# Fitting a helical minibinder to an actinomycete nitroreductase

The target was a nitroreductase from Actinomycetes, a member of a broad group of enzymes that reduce nitro compounds.

Target sequence: MTAQEQHDTIENSPVGWVGKHVRRYVETDGADGGTYHGYPALLLTTRGRRSGTLRRTALIYGRDGDDHLVVASNGGAANHPAWYLNLSADPTVEIQVGAERFTCRARTASAEERARLWPVMTKVFPTYARYQKDTDREIPVVVIERVSREDATID

Starting binder, an 87-residue minibinder: MSKEKKIKKELEKLLIKKIERVKNAIEQAISEVDDMEFRAALFNLYQELDDLEEMVPNTPPKEIEKELKELAKQFKKLMKKYKKERQ

Predicted starting complex, target first:
Amino acid sequence: MTAQEQHDTIENSPVGWVGKHVRRYVETDGADGGTYHGYPALLLTTRGRRSGTLRRTALIYGRDGDDHLVVASNGGAANHPAWYLNLSADPTVEIQVGAERFTCRARTASAEERARLWPVMTKVFPTYARYQKDTDREIPVVVIERVSREDATID
Amino acid sequence: MSKEKKIKKELEKLLIKKIERVKNAIEQAISEVDDMEFRAALFNLYQELDDLEEMVPNTPPKEIEKELKELAKQFKKLMKKYKKERQ
Repeated sequence: MTAQEQHDTIENSPVGWVGKHVRRYVETDGADGGTYHGYPALLLTTRGRRSGTLRRTALIYGRDGDDHLVVASNGGAANHPAWYLNLSADPTVEIQVGAERFTCRARTASAEERARLWPVMTKVFPTYARYQKDTDREIPVVVIERVSREDATID
Repeated sequence: MSKEKKIKKELEKLLIKKIERVKNAIEQAISEVDDMEFRAALFNLYQELDDLEEMVPNTPPKEIEKELKELAKQFKKLMKKYKKERQ
């Protein structure tokens, strides 16, 4: 048992749209909340880089093979969203996709990967193209790779 | 309780109150905004303020006030962008 587990609380936000969506998603294994206004949504859990508290949010996602993709658009704002800063500091994340939960490693897509993956994400949610025009920062595409379960005993 | 400890606790209460006022304004904005990505951006700011609030007992007050000012500025800019797009 780690000290992190004793300090971590996965809290839904106080009253608000996003908090209600996350709660429904968790409580129904994604039967309710697995789409967000018709777009596919996952739950991303990151470790807060300031507090160490686990934070969970719902995000529109795409796929690249077995990998999941999310976009750090922050509504086109000039600053990166907190969850992106969190996973940049600690890339071990958890995602929930429907009823399935995965421990994953998150990373920022390389420039070459982004060129390929950006169109994937704008096909999922065309508004991302507008958000990119609204800011001078290159909006990151995050590749979420599942961690394989390997036996730690190696001869 | 020593005089210094009492003053520290009062300062912490004031900082928490300031943080909570911004959190409440953001929560209200989340309920009023009808764009999912703007709601997500507002929620991200709310979580930054939660983190900042948790830091109050163990962080110099001037550092807390500096971060709070920056987060409040980001909130104002986000709402200005949202309102401009809806006109």

The site on the target combined a nonpolar patch around Pro14, Val15, Trp17 and Val18, a basic stretch carrying Arg49, Arg50 and Arg55, a loop running from Ser73 toward Trp83, and an aromatic cluster of Phe125, Tyr128 and Tyr131. The binder laid its second helix across this surface, flanked by the first and third.

All structures and binding outcomes here came from computational prediction, not from measurement. Each mutant was made from the incumbent, the best design up to that point, and compared with it.

## The face of helix 2 and its neighbors

The binder carrying p.Asn44Arg/p.Asp51Ala underperformed the incumbent in predicted binding. Its Asn44 had rested on the target's Pro81, while Asp51 had hydrogen-bonded to the target's Ser51 and formed a salt bridge with Arg55. The mutant had no reliable pose, so its new contacts were unknown. Adding a positive charge and removing a negative one plausibly suited this arginine-rich surface poorly.

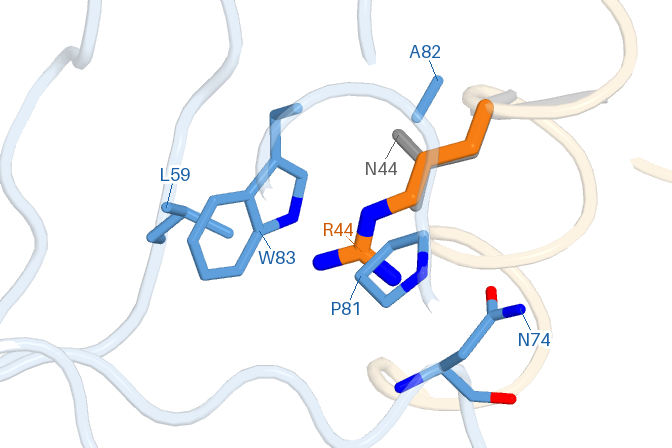
Position 44 with p.Asn44Arg laid onto the earlier design's pose, showing the old side chain in gray, the new one in orange, and target residues including Pro81, Ala82 and Trp83 in blue. These views use one predicted model apiece and draw its polar contacts as dashes; the text counts only contacts that most of the models share.

The p.Glu37Leu/p.Glu48Tyr variant was computed to be the weaker binder. The binder's Glu37 had hydrogen-bonded to the target's Ser73 while lying against Phe125 and Tyr131, and Glu48 had paired with the target's Arg49 and Arg50. Leucine cannot make that hydrogen bond, nor tyrosine those salt bridges. Either loss might explain why no convincing complex emerged.

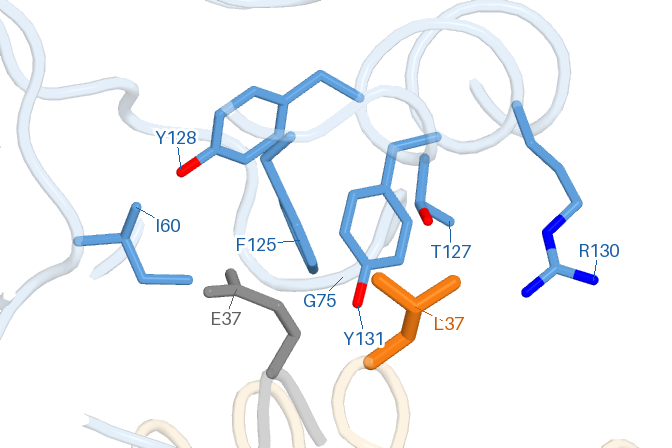
The p.Glu37Leu substitution near the target's Phe125, Tyr128 and Tyr131.

When p.Met36Gln/p.Met55Phe was introduced, the modelled complex was weaker. The binder's Met36 had packed against the target's Tyr36 and His37, and Met55 against Arg50. Glutamine made the first position polar and phenylalanine made the second bulkier and stiffer, but the mutant's placement was too uncertain to tell which mattered.

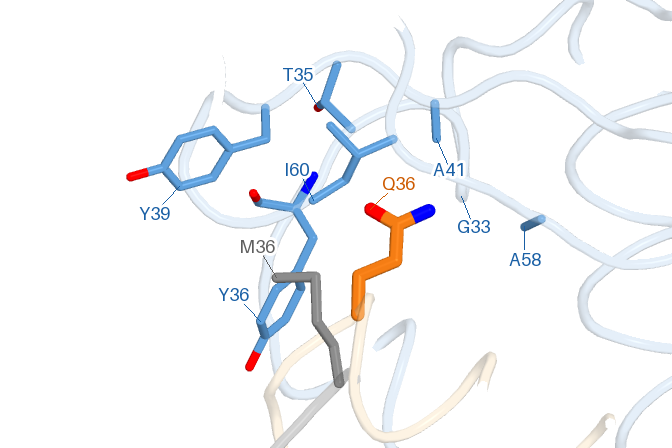
The p.Met36Gln substitution near the target's Tyr36, Ala58 and Ile60.

With p.Glu27Tyr/p.Ala41Leu, the binder's expected engagement with the target was impaired. Its Glu27, in helix 1, had leaned on the target's Val15, and Ala41 had sat against the target's Asn74. Both replacements were larger, so crowding was a possible cause, though there was no dependable pose in which to check.

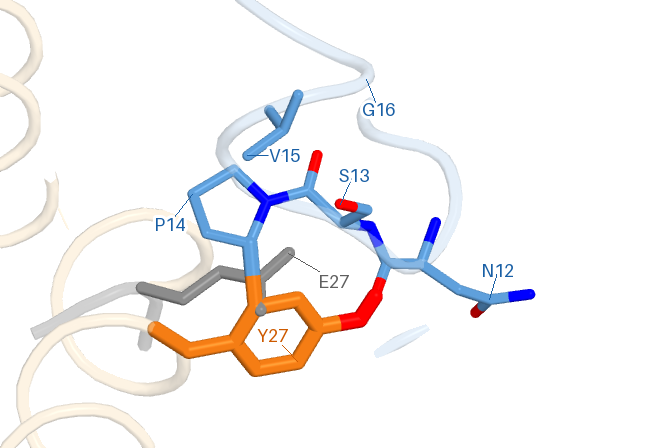
The p.Glu27Tyr substitution beside the target's Pro14 and Val15.

## Helix 2 at the target's Arg50 and Tyr131

The pair p.Asp51Trp/p.Met55Glu lowered predicted binding. Glutamate might have complemented the target's Arg50, which the binder's Met55 had touched, but tryptophan removed the carboxylate that had held the target's Ser51 and Arg55. The pose was again unresolved. Both mutants lacking Asp51 had fared worse, hinting at its value, although each carried a second change.

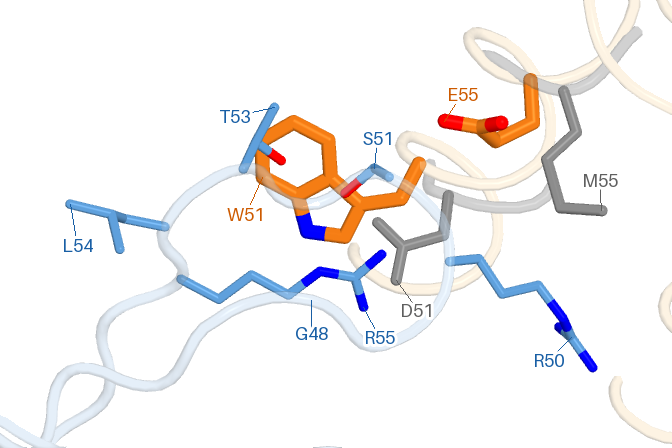
The p.Asp51Trp/p.Met55Glu substitutions near the target's Arg50, Ser51 and Arg55.

The binder carrying p.Met55Leu alone roughly matched the incumbent in predicted binding. Leucine packed against the target's Arg50 as methionine had, and the binder's Ile30 picked up a contact with the target's Trp17. One medium-sized nonpolar side chain apparently served as well as the other, and the substitution was not adopted at this point.

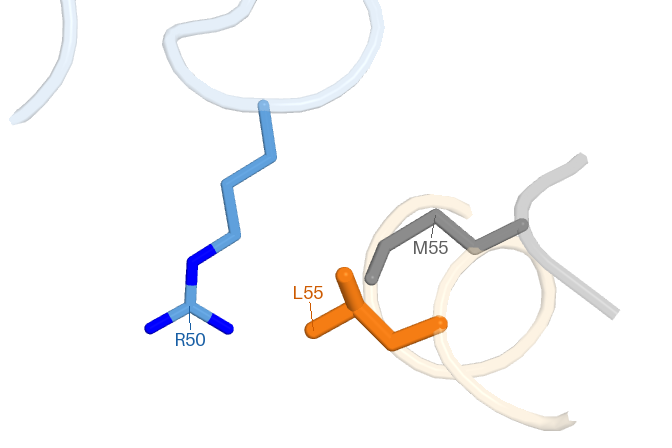
The p.Met55Leu substitution next to the target's Arg50.

The p.Asp35Glu variant was computed to be neither stronger nor weaker. The binder's Asp35, in the loop before helix 2, had only grazed the target's Tyr131, whereas the longer glutamate reached it with a hydrogen bond. The binder's Gln47 also gained a bond to the target's Arg56 backbone. The extra bonds brought no clear benefit, perhaps because they merely replaced bonds to water, and the incumbent stayed.

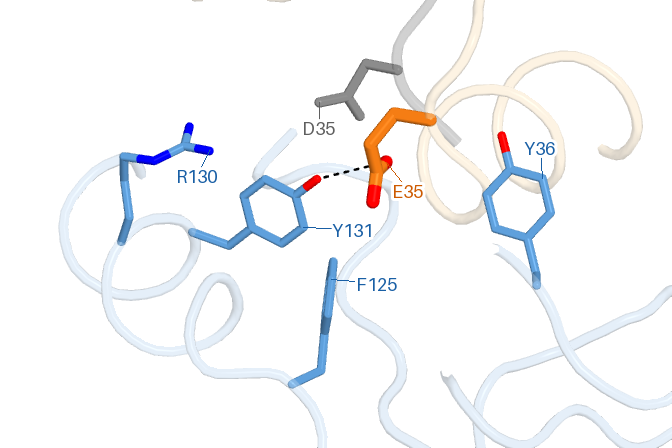
The p.Asp35Glu substitution near the target's Arg130 and Tyr131.

## Helix 3 and the target loop leading to Trp83

When p.Gln74Phe/p.Glu85Leu was introduced, the predicted complex was weaker. The binder's Gln74 had lain against the target's Asn79, and Glu85 had formed a salt bridge with Arg130 while sitting near the like-charged Asp134. The mutant could not be placed with confidence. Nonpolar side chains were probably a poor match for these polar partners.

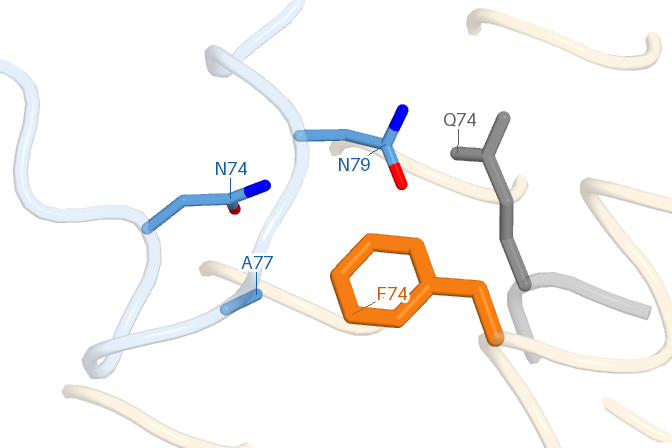
The p.Gln74Phe substitution near the target's Asn74, Ala77 and Asn79.

Once the binder took on p.Asn44Asp/p.Glu85Asp, its predicted engagement was greatly enhanced. Asn44 had simply touched the target's Pro81. Asp44 packed against both Pro81 and Ala82 and hydrogen-bonded to the backbone of Ala82 and Trp83. Those residues begin a target helix, where exposed backbone NH groups typically welcome a carboxylate.

The binder's Asp85 kept the same neighbors as Glu85, and its Phe38 gained a contact with the target's Gly75. The new contacts pointed to Asp44 as the likelier cause, but neither substitution was tested alone. Both were carried forward in the new incumbent.

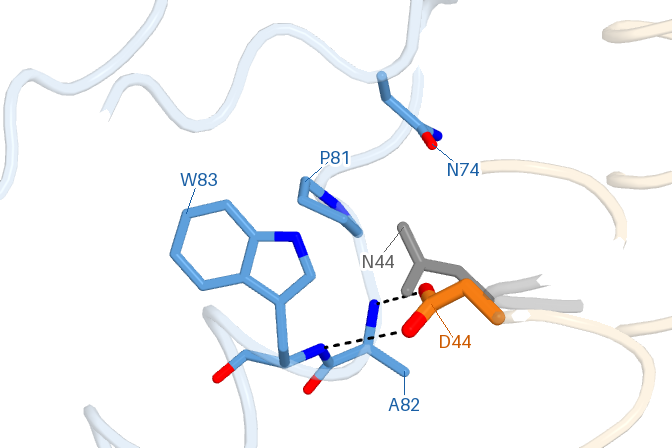
The p.Asn44Asp substitution beside the target's Pro81, Ala82 and Trp83.

## The flanks of the interface

The substitution p.Glu27Thr kept predicted binding steady. In the incumbent, the binder's Glu27 touched the target's Pro14, while the shorter threonine made no lasting contact. Elsewhere, the binder's Glu37 gained packing and a hydrogen bond with the target's Tyr128. The contact from position 27 seemed dispensable, and the incumbent was retained.

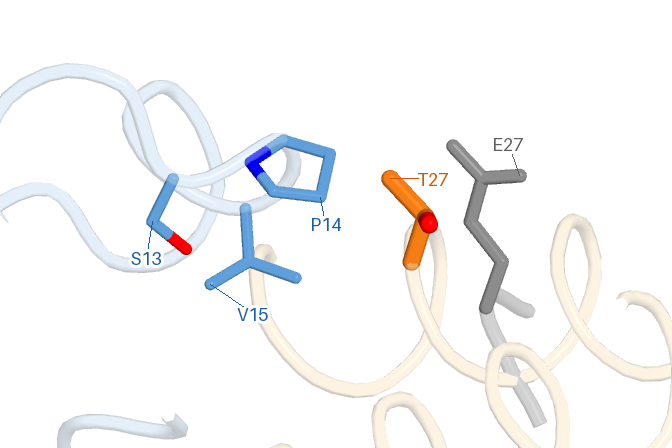
The p.Glu27Thr substitution near the target's Ser13, Pro14 and Val15.

The binder carrying p.Glu54Asp/p.Lys81Glu fell far short of the incumbent in predicted binding. Its Glu54 had been only marginally in contact, and Asp54 lost touch. Lys81 had done much more, hydrogen-bonding to the target's Gly75 backbone, packing on Gly76 and pairing with Asp134, despite the nearby Arg130. Glu81 gave all that up and put a negative charge beside Asp134. This reversal was the likelier culprit, and new contacts from the binder's Glu37 and Phe38 did not make up the deficit.

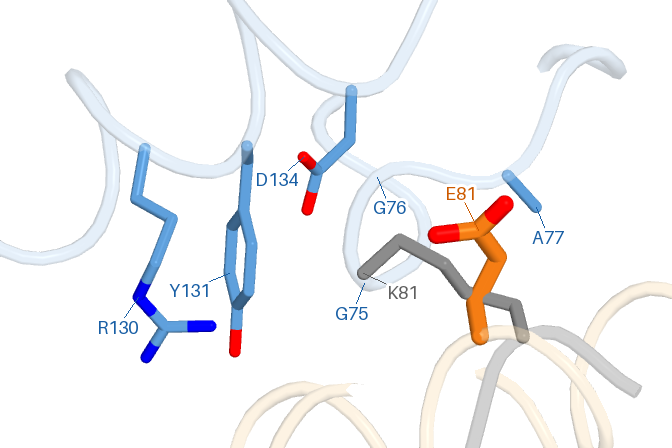
The p.Lys81Glu substitution near the target's Gly75, Arg130 and Asp134.

## Along the length of helix 2

The p.Phe38Leu/p.Glu48Arg variant was computed to be a far weaker binder, with no trustworthy pose. The binder's Phe38 had covered the target's Gly75, and Glu48 had bridged to Arg49 and Arg50. An arginine facing those two would be expected to repel them, though the loss of the aromatic ring may also have contributed.

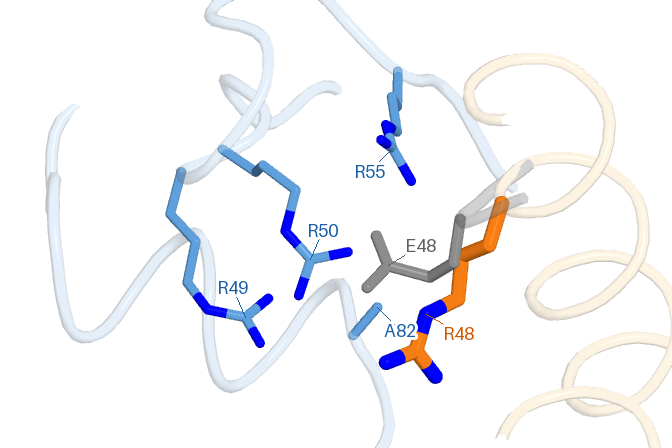
The p.Glu48Arg substitution near the target's Arg49, Arg50 and Arg55.

When p.Gln47Tyr was introduced, the modelled complex was tighter. The binder's Gln47 had packed against the target's Arg55. Tyrosine kept that contact and added a hydrogen bond to the Arg56 backbone. The binder's Met36 also reached the target's Ala41, and Glu37 engaged Tyr128. Glutamine had bonded to the same backbone in the p.Asp35Glu mutant without a clear gain, so the broad, rigid ring against Arg55 may have mattered too. This mutant became the incumbent.

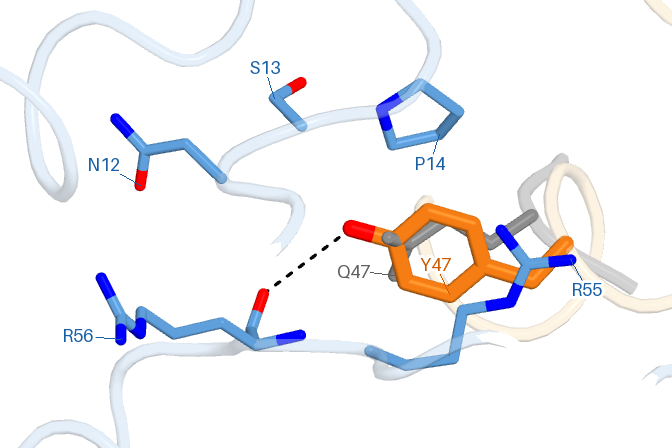
The p.Gln47Tyr substitution beside the target's Arg55 and Arg56.

With p.Ala41Pro/p.Phe43Leu, expected engagement was impaired. The binder's Pro41 still touched the target's Asn74, and Leu43 kept phenylalanine's contact with Val18 while adding Thr57. Farther off, the binder's Phe38 lost the target's Tyr131, and Asp51 lost Arg50. Proline lacks the backbone NH that a helix relies on, so it may have distorted helix 2.

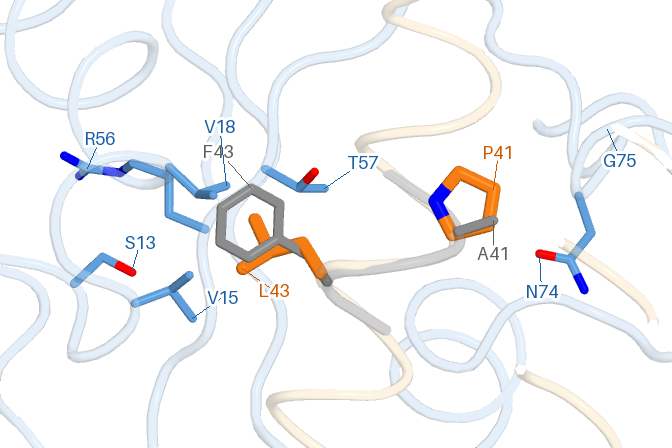
The p.Ala41Pro/p.Phe43Leu substitutions near the target's Val18, Thr57 and Asn74.

The single substitution p.Glu37Lys sharply lowered predicted binding and left the pose undetermined. The binder's Glu37 had been nestled among the target's Ile60, Phe125, Tyr128 and Tyr131, hydrogen-bonding to Ser73 and Tyr128. Lysine cannot accept hydrogen bonds from those hydroxyls. Together with the earlier leucine mutant, this suggested that the pocket called for an acceptor, despite its oily lining.

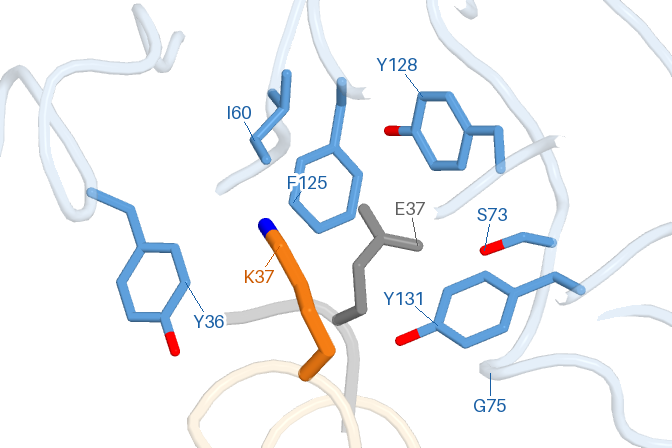
The p.Glu37Lys substitution among the target's Ser73, Phe125, Tyr128 and Tyr131.

The binder carrying p.Phe38Lys/p.Glu48Ser underperformed the incumbent by a wide margin in predicted binding. Its Phe38 had packed on the target's Gly75 and Tyr131, whereas Lys38 merely brought a positive charge near Arg130. Ser48 lost both of glutamate's salt bridges and only brushed the target's Ala82. The binder's Lys81 also let go of Gly75 and Asp51 of Arg50, while Leu78 picked up Ala77. Either substitution could have driven the decline.

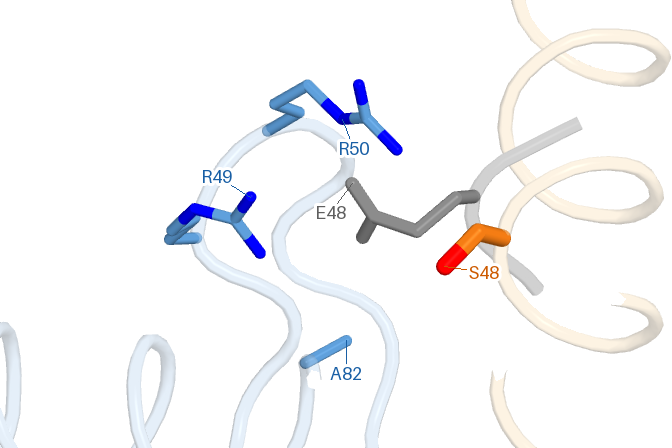
The p.Glu48Ser substitution near the target's Arg49, Arg50 and Ala82.

The p.Asp50Pro variant was computed to bind far more weakly. In the incumbent, the binder's Asp50 made only glancing contact with the target's Arg55, and proline made no stable contact at all. So small a loss hardly explained the result. More probably, proline disrupted the helix between the binder's Tyr47 and Asp51.

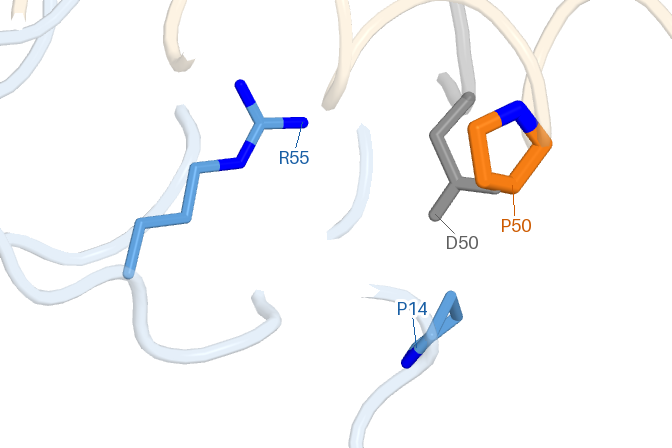
The p.Asp50Pro substitution near the target's Pro14 and Arg55.

When p.Phe43Leu/p.Met55Leu was introduced, the predicted complex was tighter, and both substitutions were kept. The binder's Leu43 touched the target's Val18 and Thr57, where the incumbent's Phe43 had reached only Val18. Position 55 stayed at the fringe of the target's Arg50, and the binder's Asp51 lost its contact with that arginine.

Since p.Met55Leu had been neutral in an earlier background, a better fit of Leu43 was the more plausible explanation, though it was never isolated. The result also strengthened the case that proline had been the liability in p.Ala41Pro/p.Phe43Leu.

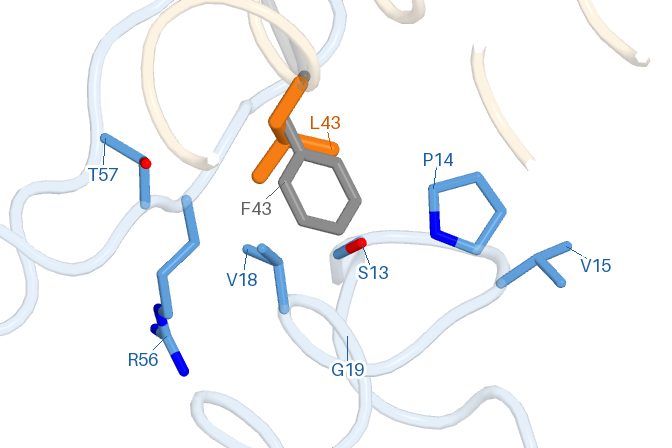
The p.Phe43Leu substitution near the target's Val15, Val18 and Thr57.

## The whole interface

That mutant was the best design overall, carrying p.Phe43Leu/p.Asn44Asp/p.Gln47Tyr/p.Met55Leu/p.Glu85Asp. It was predicted to bind far better than the starting design, with a confidently modelled interface.

Final binder: MSKEKKIKKELEKLLIKKIERVKNAIEQAISEVDDMEFRAALLDLYYELDDLEELVPNTPPKEIEKELKELAKQFKKLMKKYKKDRQ

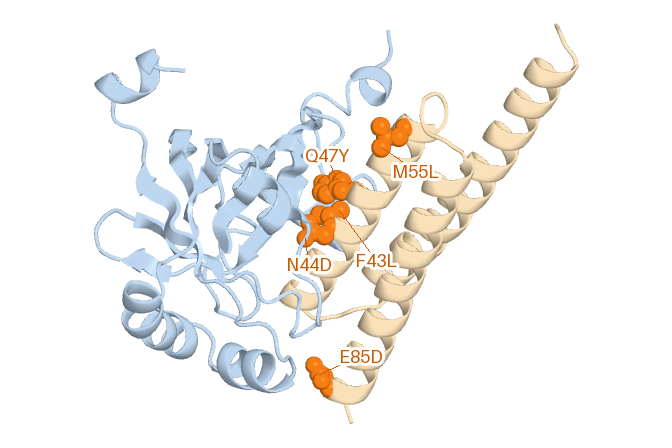
The whole final complex, with the target in pale blue, the binder in pale orange, and side chains that differ from the start as orange spheres.

The predictions favored an unbroken helix 2 with carboxylates at specific positions. The binder's Glu37 met the hydroxyls of the target's Ser73 and Tyr128, Asp44 met the backbone of Ala82 and Trp83, and Glu48 and Asp51 paired with Arg49 and Arg55. Glu37 had the most direct support, since the others were only changed in pairs.

Around those anchors, the favored binder had tyrosine at 47 against the target's Arg55 and Arg56, leucine at 43 against Val18 and Thr57, and phenylalanine at 38 against Gly75 and Tyr131. It kept a nonpolar Met36 by the target's Tyr36 and a small Ala41 by Asn74. On helix 3, it placed Lys81 opposite the target's Gly75 and Asp134, and an acid at 85 opposite Arg130. Binder positions 27, 35 and 55 tolerated modest changes.

The predictions disfavored proline within helix 2, positive charge at binder positions 37, 38, 44 or 48, and negative charge at 81. Designs that traded interface carboxylates for nonpolar or aromatic side chains were also generally computed to bind more weakly.